Side chain swaps in a minibinder against dihydrofolate reductase

The target is dihydrofolate reductase from Bacteroidales: MTKISMIVAIDENNAIGKDNQMLCHLPNDLKYFKTTTLGHTVIMGRKTYESLPNGALPNRRNIVLSRKEGLKLDKCEVFSTLAEVKKAIEGEDKVFIMGGATLYNDCLDSSDELYITYIYHAFEEADTFFPKIDTNVWKEISRTENKADEKNQYDHSFVVYQKQ

The starting design is an 81-residue helical minibinder: MTPEERAARVERLYDEATLLAVKYEREFEARLEASGLGEEEIRKARREMQKFMISVSGAFLGDPVDELEAFIVEVRAKLAQ

Predicted starting complex, target first:
């Protein structure tokens, strides 16, 4: 059975974005994201795809969910329903949902793992949020603590949750 | 160039771009604090700087050596002003 994982960075208020962009430049998180998802299928909404500067992410199977008819995106597979996506990923070991907020909200209850980066800062004027993580449902199975440094402005943690 | 050599080059460029962008952000914040601008103008300016810092992240995701090199040239020009 394909493991459905979500990957996201959130601030102290569960914020994930502002003006269709990431909250901050955090190199450790981006390196973590690349290493974690490389070689796997990534699943995203159309707005998240449009936020990518160079289109499809290299060395990963890119799936974009969009209800826009006839949409074709270079080096991507486009589907209009989650049912179509679930069929398309049959036989894979693990896939990553990488946003945005609508997709996170729609898929949280059916996901098996959460890869959460906690950024220990509250960003002003955030407009997009990750759903509340119920720790009665989600068990923390690993945690890596990272201090702010010359390149990474904020303390942050990489946390993996598994559904109980 | 092997895939490993390319990956290492991309990481070095990203590290350099990040350090330059952080330096630029610090200088920008110092100017902003000395500016005498009102709270709303300061908030707007910080939002634009935040977008600039995030653009470094966007360049990294695509594995684009040329984009990272161009970004470094741009930031060095901004620092020279």
């Amino acid at each position: 059975m394909t493991k459905i994982s979500m990957i996201v960075a959130i601030d102290e208020n569960n914020a994930i974005g502002k003006d269709n962009q990431m909250l901050c430049h955090l190199p450790n998180d981006l390196k973590y994201f690349k290493t974690t998802t490389l070689g796997h299928t990534v699943i995203m909404g159309r707005k998240t795809y449009e936020s990518l500067p160079n289109g499809a992410l290299p060395n990963r199977r890119n799936i974009v969910l969009s209800r826009k008819e006839g949409l074709k995106l270079d080096k991507c597979e486009v589907f209009s329903t989650l049912a179509e996506v679930k069929k398309a990923i049959e036989g894979e070991d693990k896939v990553f949902i990488m946003g945005g907020a609508t997709l996170y909200n729609d898929c949280l209850d059916s996901s098996d793992e959460l890869y959460i980066t906690y950024i220990y800062h509250a960003f002003e004027e955030a407009d997009t949020f990750f759903p509340k993580i119920d720790t009665n449902v989600w068990k923390e199975i690993s945690r890596t603590e990272n201090k702010a440094d010359e390149k990474n402005q904020y303390d942050h943690s990489f946390v993996v949750y598994q559904k109980q | 160039m092997t895939p490993e050599e390319r990956a290492a080059r991309v990481e070095r460029l990203y590290d350099e771009a990040t350090l330059l962008a952080v330096k630029y952000e610090r200088e920008f914040e110092a100017r902003l604090e000395a500016s005498g601008l009102g709270e709303e103008e300061i908030r707007k300016a910080r939002r634009e700087m935040q977008k600039f810092m995030i653009s470094v992240s966007g360049a990294f995701l695509g594995d684009p050596v040329d984009e990272l090199e161009a970004f470094i040239v741009e930031v060095r020009a901004k620092l020279a002003q």

The site includes the target's loop from K18 to L26, the helix carrying P27, L30, K31 and K34, and further loops bearing P53, N54, E125, K151 and Q153. All structures and changes in binding described here come from computation, not experiment. Each variant is built on and compared with the template, meaning the best design so far.

What does D15→P do in the binder's first helix, where the aspartate forms salt bridges with the target's K31 and K151? The predicted effect is strongly negative, and no reliable binding pose emerges. Proline removes the charge and probably disrupts the helix too.

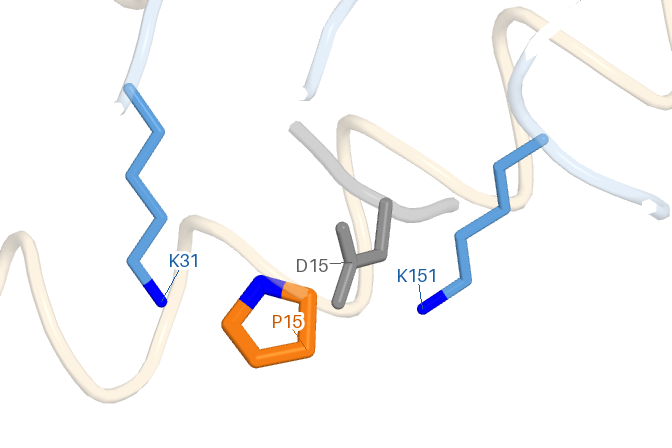
D15→P beside the target's K31 and K151, with the old side chain gray, the new one orange and target residues blue. Each close-up shows one of several predicted models, with close polar atoms joined by dashes; the text goes by what most predictions agree on, which may be fewer bonds.

How does G58→M fare in the second helix, where glycine only grazes the target's P53? It is expected to help and enters the template. Methionine rests against the target's M22 and P53, and binder S57 also reaches M22. A nonpolar side chain probably fills space that glycine leaves empty.

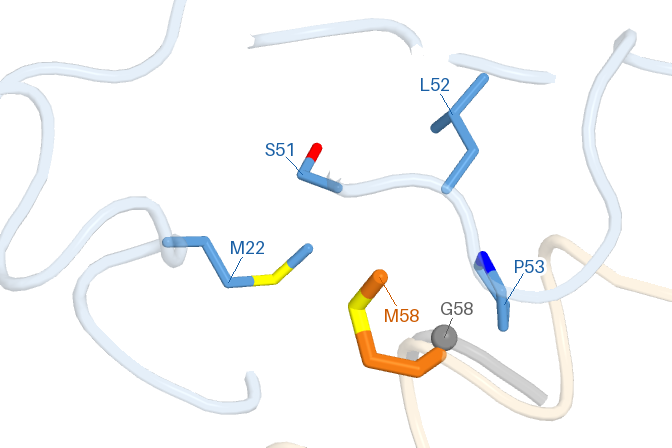
G58→M with the target's M22, S51, L52 and P53.

What follows from Y14→K together with E67→Q? The first-helix tyrosine lies against the target's H25, P27, L30 and K31, and the third-helix glutamate hydrogen-bonds to its N54. This variant is expected to be a stronger binder, so both swaps stay. Q67 keeps the N54 bond, and binder E25 and S57 gain hydrogen bonds to target Q153 and H25. Yet K14 sits near the like-charged target K34, and binder D15 loses its bridge to K31. These mixed contacts do not clearly explain the gain, and neither swap can take sole credit.

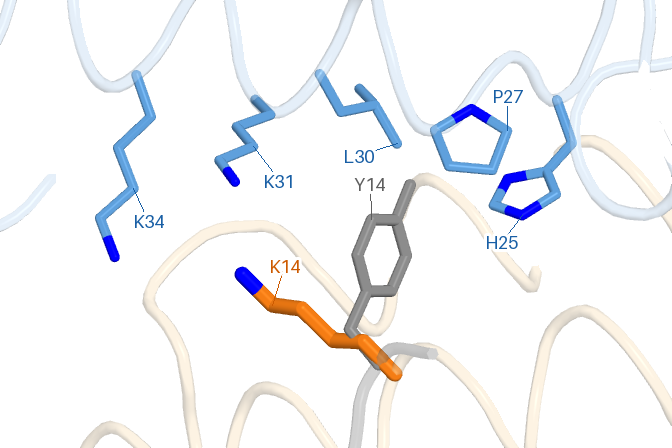
Y14→K with the target's H25, P27, L30, K31 and K34.

What about T18→I with Q67→E? The first-helix threonine hydrogen-bonds to the target's H25 and touches P27 and K151, while the glutamine bonds to N54. The pair is expected to hurt badly, leaving no dependable pose. Losing threonine's hydroxyl is a plausible cause, though this variant alone cannot separate the swaps.

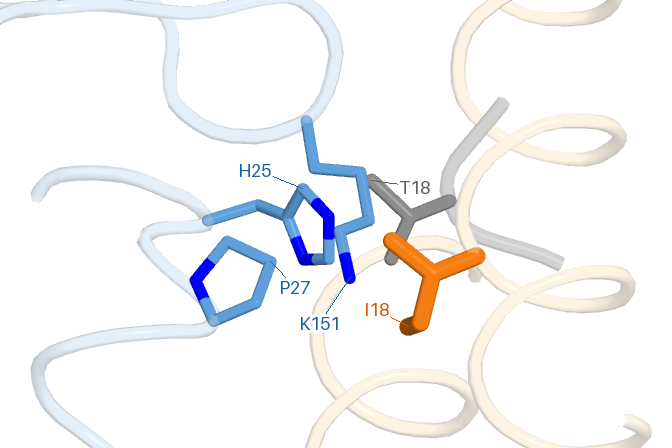
T18→I with the target's H25, P27 and K151.

Does E25→K matter, reversing the charge of a first-helix residue that hydrogen-bonds to the target's Q153? Predicted binding is essentially unchanged, and the template keeps glutamate. Lysine also bonds to Q153, probably because a glutamine amide can both donate and accept hydrogen bonds.

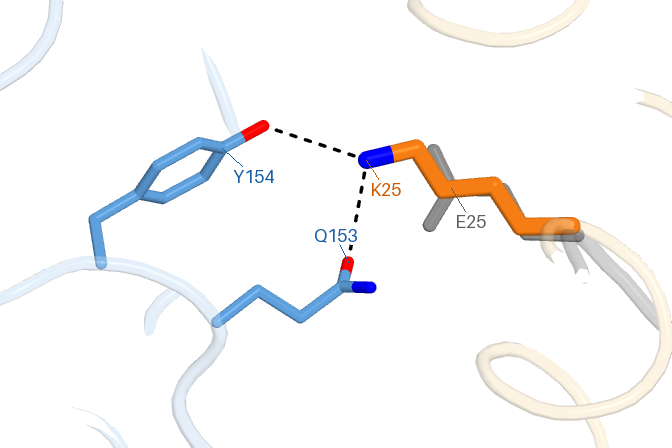
E25→K with the target's Q153 and Y154.

What does T18→I do alone, replacing the threonine that meets the target's H25, P27 and K151? The predicted effect is strongly negative, again without a credible pose, so this swap suffices to account for the earlier pair's result. Isoleucine is branched like threonine but larger and without a hydroxyl, suggesting that this spot needs the bond to H25, a compact side chain, or both.

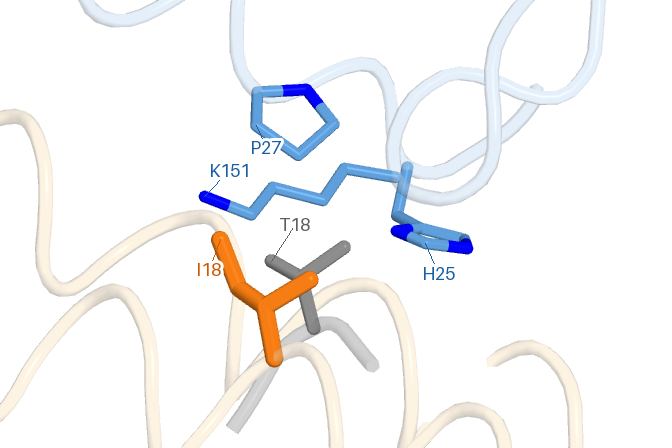
T18→I alone, with the target's H25, P27 and K151.

How does D15→Q compare, now that the aspartate's salt bridge is to the target's K151 only? The variant is expected to be a much weaker binder. Glutamine still touches K151 but cannot form the bridge, and a new contact between binder M58 and target S51 does not compensate. Together with the proline result, this points to a need for negative charge.

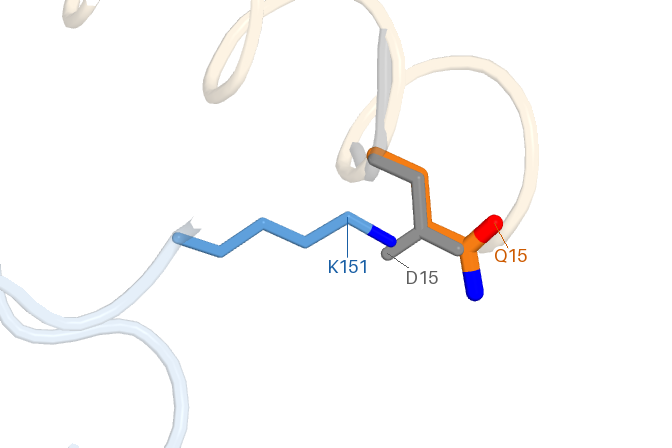
D15→Q with the target's K151.

What happens with Q50→L and S57→M in the second helix? The glutamine hydrogen-bonds to the backbone of target L23, while the serine touches M22 and bonds to H25 through both side chain and backbone. The combination is expected to hurt considerably. L50 lies against the target's L23 and C24, and M57 against P27 and L30, but the original hydrogen bonds vanish. The binder shifts, and its T18 loses H25 while its E25 takes up that contact. Trading directional bonds for nonpolar bulk probably unseats it, though either swap could be responsible.

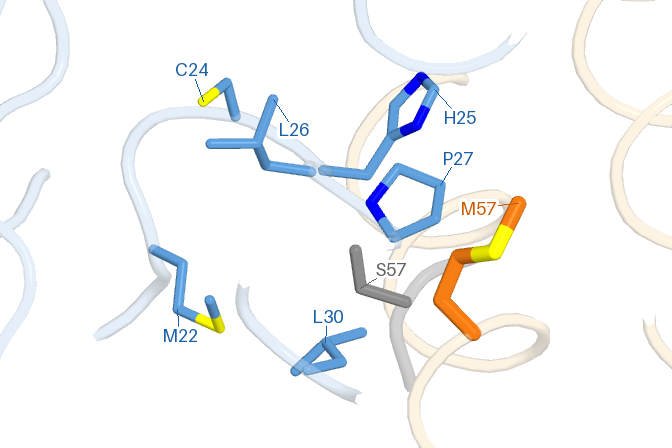
S57→M with the target's M22, C24, H25, L26, P27 and L30.

What if the only swap is S57→A, at the serine that touches the target's M22 and bonds to H25? A much weaker binder is expected. Alanine touches H25 but makes no hydrogen bond to it. Since alanine adds no bulk, the missing hydroxyl is the likely cause.

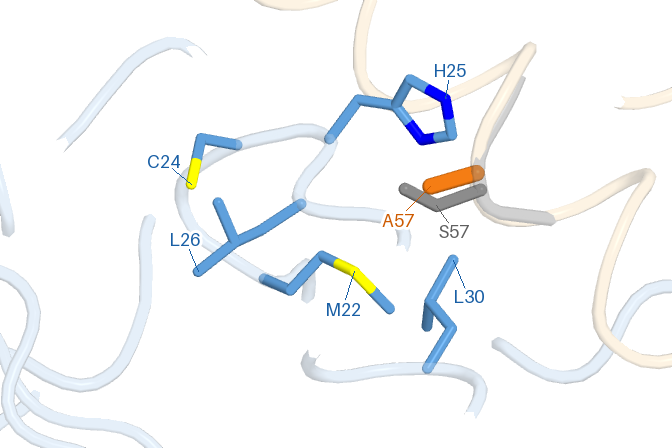
S57→A with the target's M22, C24, H25, L26 and L30.

How do R43→H and M58→H fare together in the second helix? The arginine forms a salt bridge with the target's E125, and the methionine rests on M22 and P53. The predicted effect is sharply negative, with no trustworthy pose. Histidine is shorter than arginine and mostly neutral, and more rigid and polar than methionine, so either swap could be at fault.

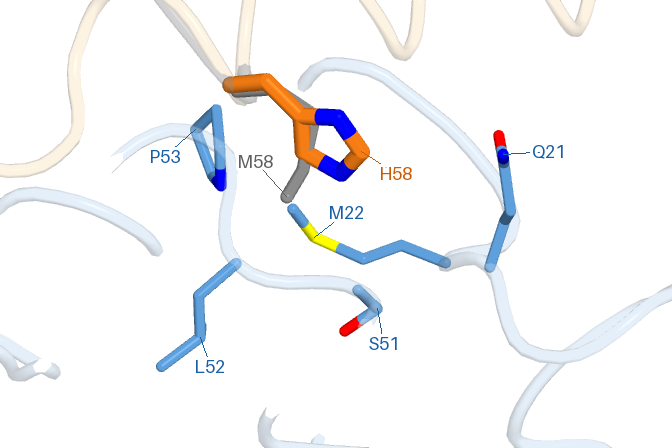
M58→H with the target's Q21, M22, S51, L52 and P53.

What comes of P64→S in the loop after the second helix, where proline just brushes the target's N54? It is expected to help and is carried forward. Serine makes no lasting contact with the target, although binder L61 gains one with L30. The contacts explain little here; a more flexible loop may let the helix settle.

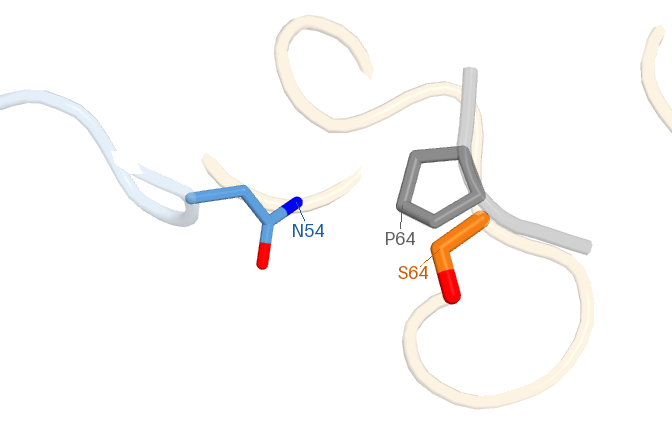
P64→S with the target's N54.

What about L61→M, at a second-helix leucine lying against the target's L30 and P53? This variant is expected to be a stronger binder and becomes the template. Methionine keeps both contacts and adds the target's M22, while the backbone of binder G62 gains a hydrogen bond to N54. The longer, unbranched side chain probably fits this nonpolar patch more fully.

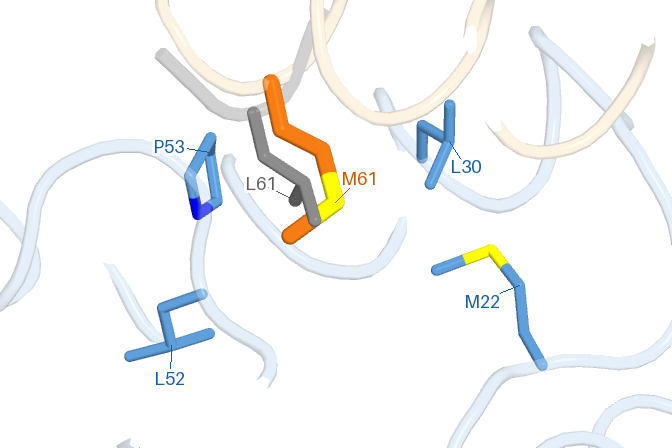
L61→M with the target's M22, L30, L52 and P53.

What is the effect of F60→L with G62→L at the end of the second helix? The phenylalanine covers the target's H25, P27, L30 and K31, and the glycine backbone bonds to N54. The pair is expected to hurt greatly. L60 no longer reaches K31, and L62 touches P53 and N54 but loses the hydrogen bond. Reduced coverage, crowding at position 62, or both may be to blame.

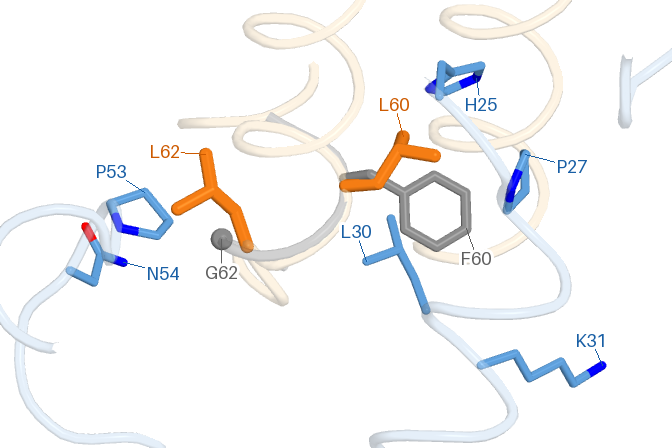
F60→L and G62→L with the target's H25, P27, L30, K31, P53 and N54.

How does S57→H fare in place of the serine that meets the target's M22 and H25? The predicted effect is large and negative. Histidine adds bonds to the backbone of target C24 and L26 and touches L30, but the side-chain bond to H25 goes, and binder T18 stops resting against H25 and P27. Methionine, alanine and histidine all forfeit that bond, suggesting that serine's small hydroxyl matters more than extra contacts.

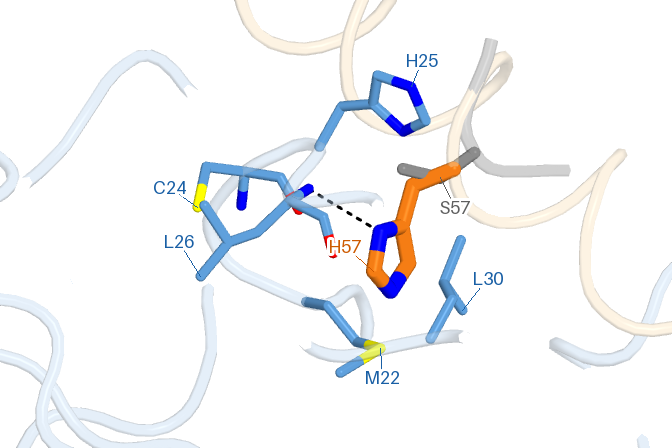
S57→H with the target's M22, C24, H25, L26 and L30.

What does M58→K do, where methionine lies against the target's P53? A far weaker binder is expected, and no convincing pose is found. Lysine is similarly long and flexible, but its charge is probably costly to bury against a nonpolar surface.

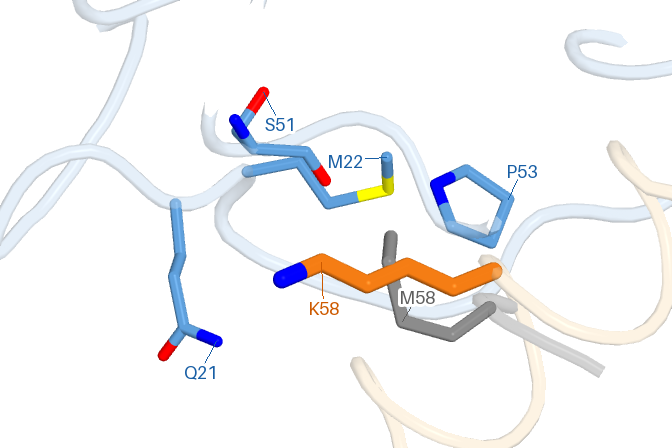
M58→K, overlaid on the template's pose, with the target's Q21, M22, S51 and P53.

The best design overall carries Y14→K, G58→M, L61→M, P64→S and E67→Q. It is expected to be a much stronger binder than the start, and its interface is modelled with confidence.

Its sequence is: MTPEERAARVERLKDEATLLAVKYEREFEARLEASGLGEEEIRKARREMQKFMISVSMAFMGDSVDQLEAFIVEVRAKLAQ

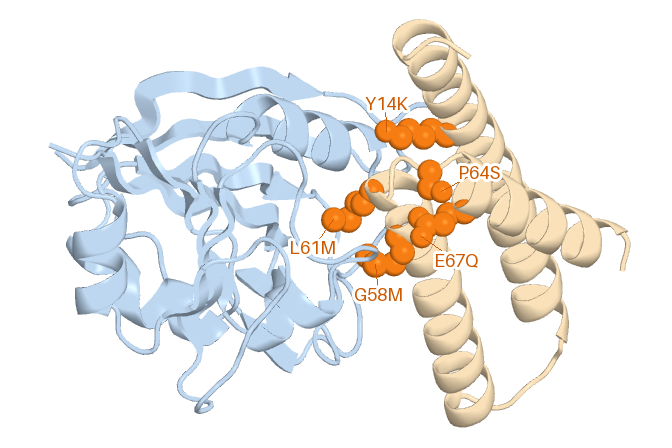
The final complex, with the target pale blue, the binder pale orange and side chains that differ from the start as orange spheres.

For this target, the predictions favor small hydroxyl side chains at binder positions 18 and 57, threonine and serine, both hydrogen-bonded to the target's H25. They favor aspartate at 15, opposite target K151, and flexible, nonpolar methionines at 58 and 61, against the patch formed by the target's M22, L30 and P53. Binder R43, Q50, F60 and G62 look worth keeping for their contacts with target E125, L23, the P27 to K31 stretch and N54 respectively, although each was changed only in a pair. Serine is preferred to proline at 64, lysine at 14 and glutamine at 67 are supported only jointly, and position 25 accepts either charge. The predictions argue against proline or loss of charge at 15, added bulk or loss of the hydroxyl at 18 and 57, and positive charge at 58.